# Mutations in a minibinder against a bacterial DUF1285 domain-containing protein

The starting design is a 63-residue, three-helix minibinder that lays its second and third helices against a bacterial DUF1285 domain-containing protein.

Target sequence: MGNETAMGNYEEKAGMKRPSIRVDRDGLWYFQGREIIRKDILSLFYDSLHLDEEGYYIEINGEREYLEVEDTVFLVQGAELVREEAFLIRLNDGTQEQLDLDTLRITKENVPYCLVKEGRFPARFLRLPFYQVAQHAQHDEDTDEYFLLLNGRKYPLQRAS

Starting design: MKMSREELRREAERMVEEALRTGKFENQEVMEAIALALLKRFGPRAAFRFLREFYEREEEEAQ

This is the structural model for those sequences.
């Protein structure tokens, strides 16, 4: 009985329930297929959000509820170079923060990601915000690489492979 | 000065029970407002049970 919870038990797999909350690829939140529309509920969820090895969850009043997340909860919706020193990014939760360029990665599918909220969560760049960053890139002719030069430091626009 | 957690939970349960009995909720914003109150006071289990039970009743009435 105790070891049969490891999903090798076909009966338990057939009865397994999905999480009540889903976040789709566009960052929209759903309760059992119905979009959650109140911004104050969503703000509470963003403020209560955690990510561990099992996935995303919200924790409110000591209760954890794991989420079904299609890609990332956070999306970068805007980016602006400020004082020629740093990028200020705007997230889909309505907040702004400085882009941590050391965390910027481009997947082999050409999808850019970074870490946000002090490194706690991944965020996916939408196309326009990534262009707002990448348009400031310079090209190293010797290595055929693109990089951002900010405050005397090079930040490569690395593609994961 | 503040109600205890147990007193708040009982109050929220009374609110949910009254709402389900009367059918006063006319749109999703009202339902979510009650769910928010339940989330803040009692956590996701109570709030999600309320939403699930309401939506199940709504579907039965639409048949």
């Amino acid at each position: 009985m105790g070891n049969e919870t490891a999903m090798g038990n076909y009966e338990e797999k057939a009865g397994m329930k999905r999480p009540s909350i889903r976040v789709d690829r566009d960052g929209l939140w759903y309760f059992q297929g119905r979009e959650i529309i109140r911004k104050d509920i969503l703000s509470l969820f963003y403020d209560s959000l955690h990510l561990d090895e099992e996935g995303y969850y919200i924790e409110i009043n000591g209760e954890r509820e794991y989420l079904e997340v299609e890609d990332t909860v956070f999306l970068v919706q805007g980016a602006e170079l400020v004082r020629e020193e740093a990028f200020l990014i705007r997230l889909n939760d309505g907040t702004q923060e400085q882009l941590d360029l050391d965390t910027l990665r481009i997947t082999k599918e050409n999808v850019p990601y970074c870490l946000v909220k002090e490194g706690r969560f991944p965020a996916r760049f939408l196309r326009l915000p990534f262009y707002q960053v990448a348009q400031h890139a310079q090209h190293d002719e010797d290595t055929d690489e693109y990089f951002l030069l900010l405050n005397g430091r090079k930040y490569p626009l690395q593609r994961a492979s | 000065m503040k109600m205890s957690r147990e007193e708040l939970r009982r109050e929220a349960e009374r609110m949910v029970e009254e709402a389900l009995r009367t059918g006063k909720f006319e749109n999703q914003e009202v339902m979510e407002a009650i769910a928010l109150a339940l989330l803040k006071r009692f956590g996701p289990r109570a709030a999600f049970r309320f939403l699930r039970e309401f939506y199940e009743r709504e579907e039965e009435e639409a048949q």

On binder helix 2, Q28, E29 and E32 meet the target loop spanning E35 to R38. Binder L36 and L39 lie along the target helix that carries D40, I41, L44 and F45, while binder K40 and R41 make backbone hydrogen bonds to target N61.

Helix 3 begins with binder P44 and R45 beside target E63. It then presents F48, L51 and Y55 to target F31, and binder E58 forms a salt bridge with target R34.

Nothing here was measured: all structures and outcomes are computed predictions. Each design is compared with the working design, the best one up to that point, and mutations always refer to the binder.

## F48->Y/L51->R/R52->D

The predicted effect of F48->Y/L51->R/R52->D is negative. In the starting design, binder F48 sits among target I21, F31, F45 and E65, binder L51 leans on target F31, and binder R52 only grazes the surface. The variant cannot be placed reliably, so its contacts are unknown. Bringing a hydroxyl and a charge to a largely nonpolar patch may be costly, but no single mutation can be blamed. The starting design remains the working design.

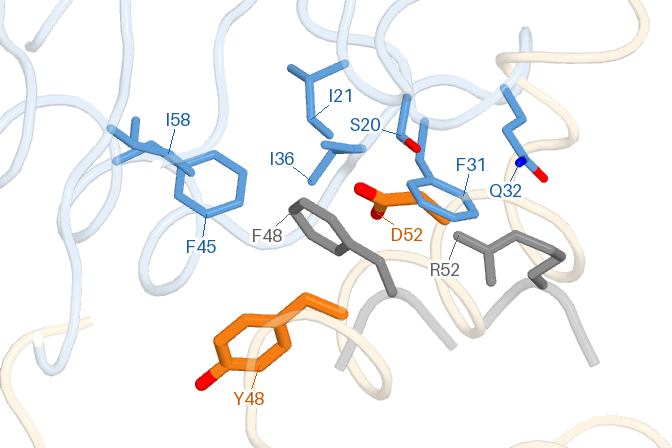
F48->Y and R52->D overlaid on the earlier pose near target I21, F31 and F45, with old side chains gray, new ones orange and target residues blue. Dashes in these pictures mark polar contacts in a single prediction; the text goes by what most predictions agree on, which may be fewer bonds.

## I34->F

I34->F is computed to be strongly favorable, and it is carried forward. Neither side chain at this helix 2 position makes lasting contact with the target. Elsewhere, binder F48 gains target S20, while binder Q28 and E29 let go of target I37 and Q28 loses its hydrogen bond to target E35. These shifts do not explain so large a gain. The ring might improve the binder's internal packing.

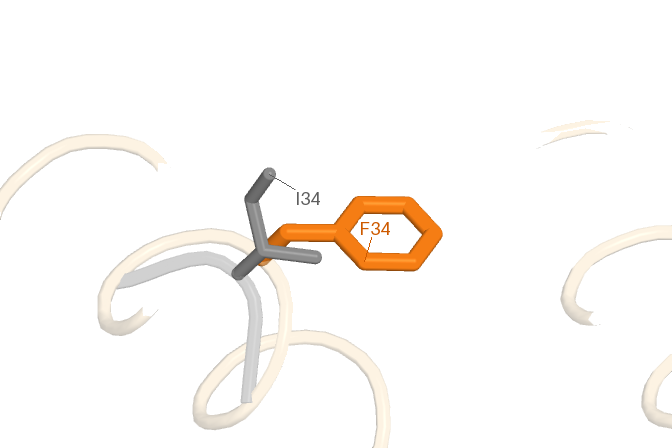
I34->F, with no target residue near enough to draw.

## A12->G/N27->G/F54->Y

Together, A12->G/N27->G/F54->Y have a positive predicted effect and join the working design. They lie in helix 1, a loop and helix 3, respectively, and none engages the target steadily before or after. Binder Q28 and E29 recover their lost contacts, and binder F48 leaves target S20. A flexible glycine at 27 could help its neighbors settle against the target loop, although its contribution is not isolated.

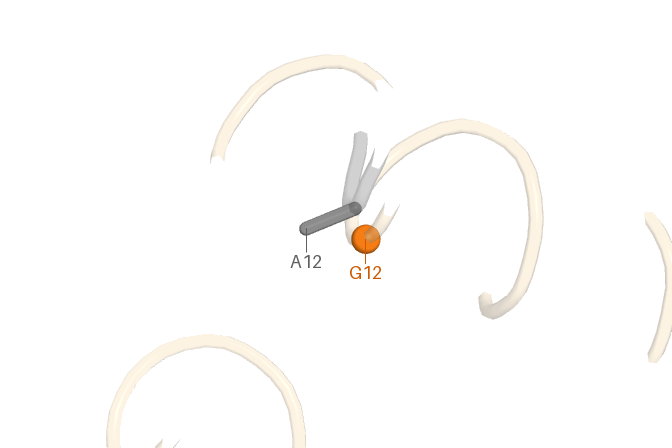
A12->G, with no target residue within drawing range.

## E29->D/E32->Q/Y54->K

For E29->D/E32->Q/Y54->K, the predicted effect is strongly negative. Binder E32 normally nestles among target I36, I37, R38 and I41 and hydrogen-bonds to the backbone of I37 and R38. Binder E29 touches the same loop, whereas Y54 has no steady target partner.

No dependable binding mode emerges for the variant. Shortening one acid and neutralizing the other plausibly loosens the hold on the loop, though the lysine could also disturb the binder's fold. The working design is unchanged.

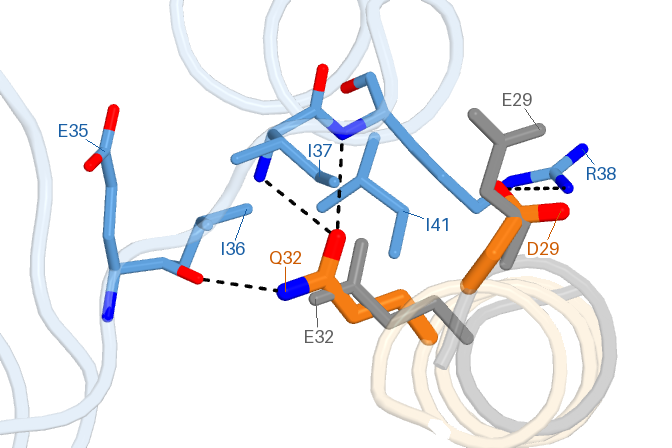
E32->Q and E29->D beside target I36, I37, R38 and I41.

## E32->K/R52->Y

E32->K/R52->Y is computed to be highly unfavorable and is dropped. In the working design, binder E32 holds the target loop's backbone and binder R52 rests on target F31. With both replaced, the binder's position becomes uncertain. The lysine is the likelier culprit, since it brings positive charge toward target R38, but this pair alone cannot establish that.

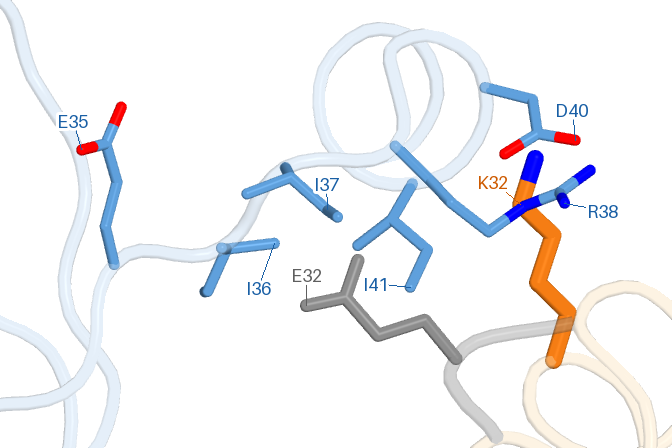
E32->K superimposed on the earlier pose, with target I37, R38, D40 and I41.

## E13->D/K24->R

The design with E13->D/K24->R is computed to be favorable and becomes the working design. Both mutations preserve charge, one in helix 1 and one in a loop, and neither position has a persistent target contact in either form. Binder F48 picks up target S20 again, but the contacts offer no clear reason for the improvement.

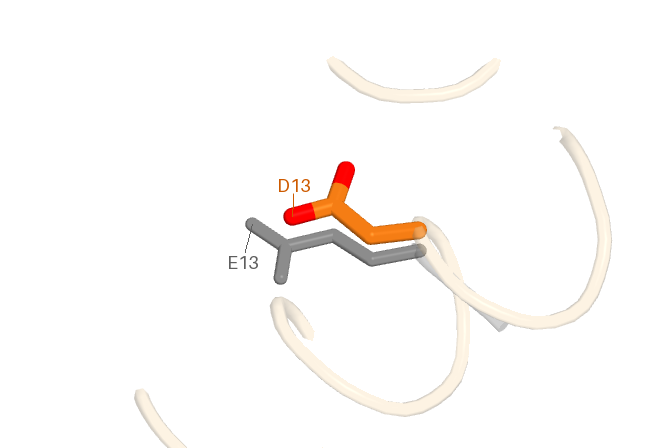
E13->D, with no target residue close enough to appear.

## E29->R

E29->R has a negative predicted effect, so the glutamate stays. From early in helix 2, binder E29 lies against target I37 and makes both a backbone hydrogen bond and a salt bridge with target R38. Arginine instead puts a like charge next to R38.

Binder Q28 also loses target E35 and I37, and binder E32 loses target I36, although binder R52 gains target Q32. Repulsion probably lifts this edge of the interface.

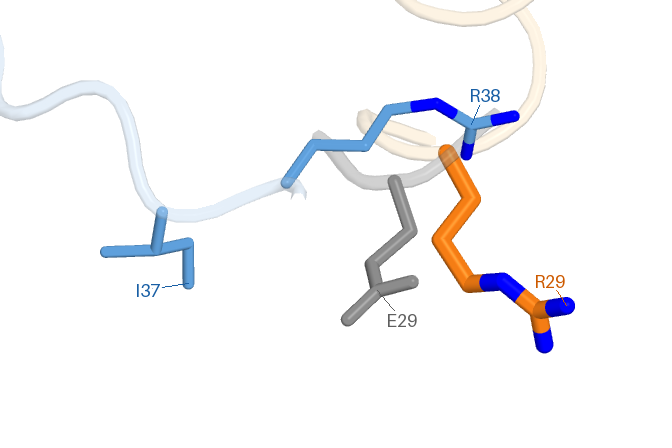
E29->R next to target I37 and R38.

## G43->N/R45->N

The predicted effect of G43->N/R45->N is sharply negative, and neither is kept. Binder G43, in the turn before helix 3, only brushes target I60, N61 and E63. Asparagine there makes fuller contact with E63, but binder position 45 loses its backbone hydrogen bond to that residue.

The surroundings rearrange too. The backbone bond to target N61 passes from binder R41 to F42, binder R5 pairs with target E63, binder L36 reaches target L44, and binder F48 loses target S20. New contacts thus need not mean a better design. The turn may need a backbone shape that glycine adopts easily, though either mutation could be responsible.

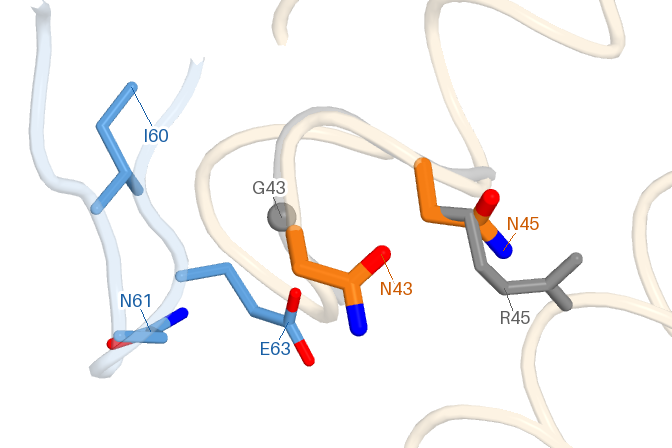
G43->N and R45->N near target I60, N61 and E63.

## Y55->L

On its own, Y55->L is computed to be very unfavorable. Leucine touches the same target residues from helix 3 as tyrosine, F31 and R34. Meanwhile binder R52 gains target Q32, and binder E32 stops packing against target I37.

Keeping the same partners does not guarantee the same fit. A broad aromatic ring can meet a phenylalanine or an arginine in ways leucine cannot, which may account for the loss. The working design keeps Y55.

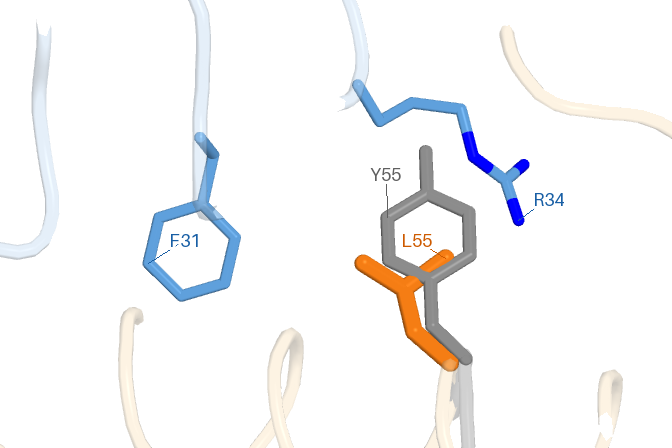
Y55->L with target F31 and R34.

## F48->I

With F48->I, the predicted effect is large and negative. Phenylalanine reaches from helix 3 to target S20, I21, F31, F45 and E65. Isoleucine retains S20, F31 and E65 but misses the hydrophobic I21 and F45. Across the interface, binder Q28, E29 and E32 all lose their packing against target I37. The shorter, branched side chain seems to underfill the site and may shift the whole binder. F48 is retained.

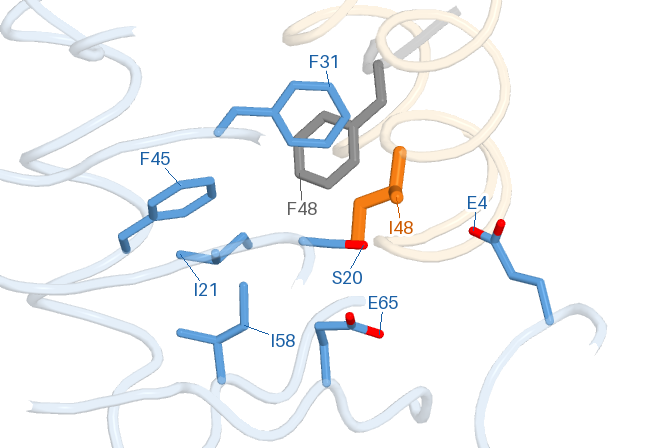
F48->I among target S20, I21, F31, F45 and E65.

## R45->D/F48->L/Y55->R

R45->D/F48->L/Y55->R is computed to be strongly unfavorable, leaving the working design as it is. These helix 3 positions ordinarily supply a backbone bond to target E63 and the aromatic contacts around target F31. The variant has no trustworthy placement. Aspartate near target E63 and arginine near target R34 could both be repelled, and leucine may fill less of the F48 site, but their shares cannot be separated.

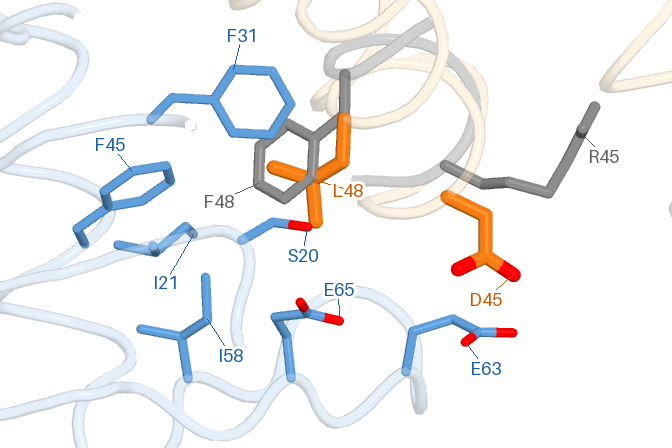
F48->L and R45->D with target I21, F31, F45, E63 and E65.

## E32->Q/F48->L/Y55->R

Combining E32->Q/F48->L/Y55->R gives a strongly negative predicted effect, and the design is set aside. It alters both the glutamate bonded to the backbone of target I37 and R38 and the rings that meet target F31. The prediction does not settle on a convincing complex, perhaps because both contacting helices are compromised at once.

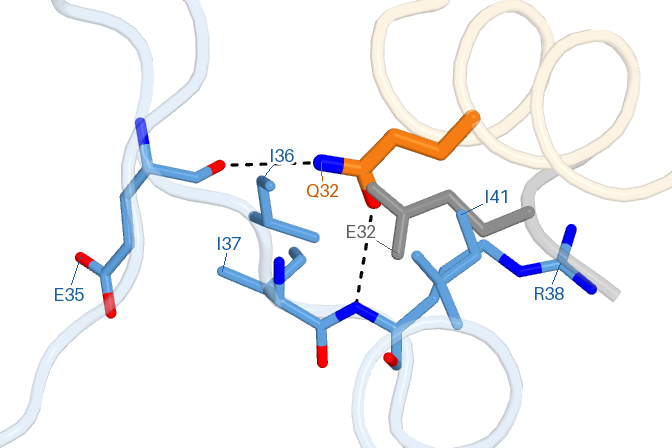
E32->Q alongside target I36, I37, R38 and I41.

## F42->Y/Y55->I

The pair F42->Y/Y55->I is computed to be highly unfavorable and is not adopted. At the end of helix 2, either ring at 42 merely skims target N61 and E63. Isoleucine at 55 still meets target F31 and R34, but binder E29 and E32 no longer pack against target I37, and binder F48 loses target S20. The resemblance to Y55->L points toward the missing ring at 55, without clearing F42->Y.

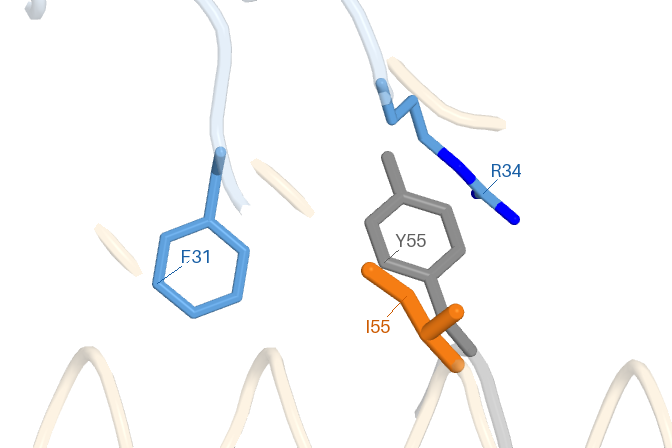
Y55->I beside target F31 and R34.

## E32->K

The predicted effect of E32->K alone is severely negative, so E32 stays. The glutamate's close fit against target I36, I37, R38 and I41 gives way to a complex too uncertain to interpret. A carboxylate can accept hydrogen bonds from backbone NH groups, which is probably how it holds target I37 and R38. Lysine's charged side chain cannot, and it may repel R38 as well. This mutation is enough for a large loss without R52->Y.

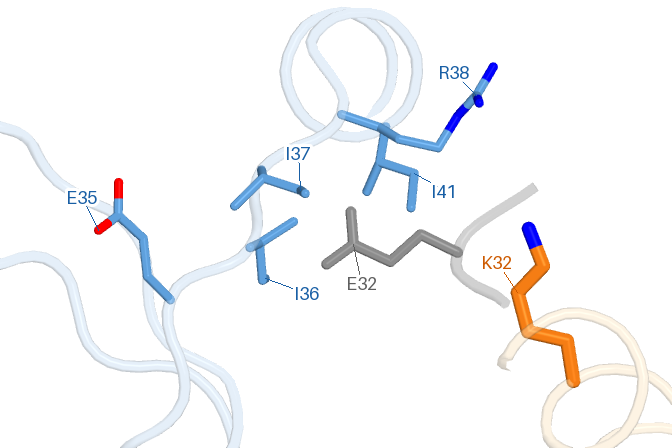
E32->K placed on the earlier pose near target I36, I37, R38 and I41.

## L39->V

L39->V is computed to be very unfavorable. Leucine extends from helix 2 to target L44 and F45, whereas valine loses both and touches target I60. Binder E32 also loses target I41, while binder R52 gains target Q32. Valine is still nonpolar but is shorter and less suited to a helix, so reach and shape appear to matter here. The working design retains L39.

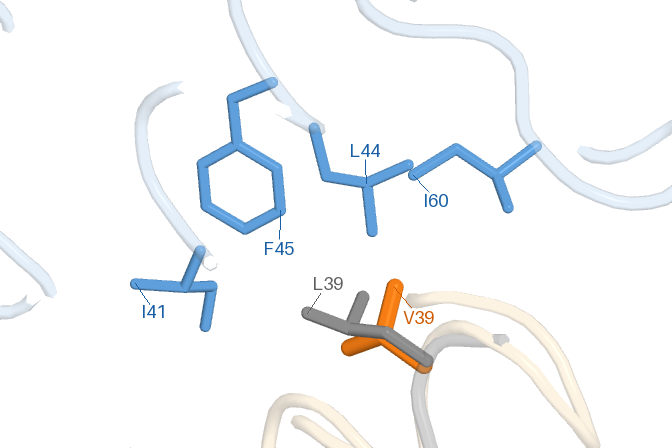
L39->V among target I41, L44, F45 and I60.

## Y55->D

For Y55->D, the predicted effect is strongly negative, and the mutation is discarded. Tyrosine rests against target F31 and R34, but with aspartate the binder has no well-defined position on the target. An acid might seem a natural partner for R34, yet this one is short and offers little surface to F31. As with leucine and isoleucine, losing the ring is a plausible cause.

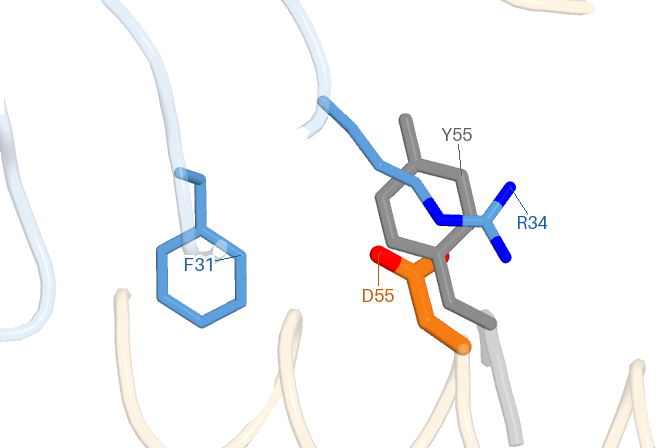
Y55->D near target F31 and R34.

## The final design and what the target wants

The best design overall carries A12->G/E13->D/K24->R/N27->G/I34->F/F54->Y. Relative to the start, this set is computed to be strongly favorable, and the interface is predicted with confidence.

Final design: MKMSREELRREGDRMVEEALRTGRFEGQEVMEAFALALLKRFGPRAAFRFLREYYEREEEEAQ

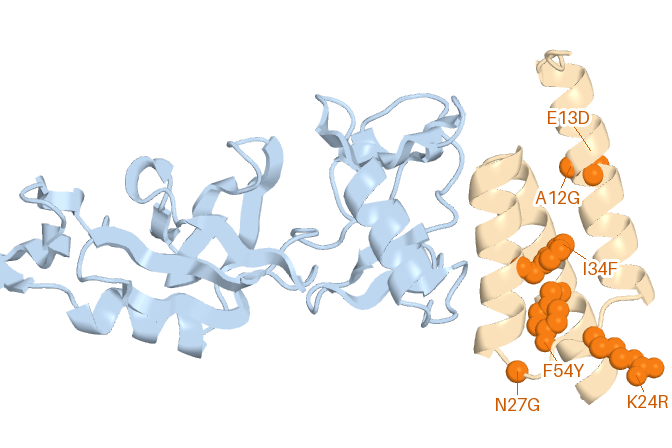
The whole final complex, with the target pale blue, the binder pale orange and side chains that differ from the start as orange spheres.

None of the retained mutations steadily touches the target, so they presumably act through the binder's own structure. Only I34->F shows its benefit in isolation. In the final interface, binder A33 also rests on target R38, and the salt bridge to target R34 comes from binder E59 in place of E58.

At the target's I37 and R38 loop, the predictions favor glutamates: binder E32 to hydrogen-bond with the backbone and binder E29 to pair with the arginine. Against target L44 and F45, they favor a nonpolar side chain with leucine's reach at binder position 39. On helix 3 they favor aromatic rings, with phenylalanine at 48 spanning target I21, F31 and F45, and tyrosine at 55 meeting target F31 and R34.

The predictions argue against positive charge at binder positions 29 and 32, valine at 39, and smaller nonaromatic side chains at 48 and 55, even hydrophobic ones. They also support keeping binder G43, R45 and L51, though that evidence comes only from combined mutations.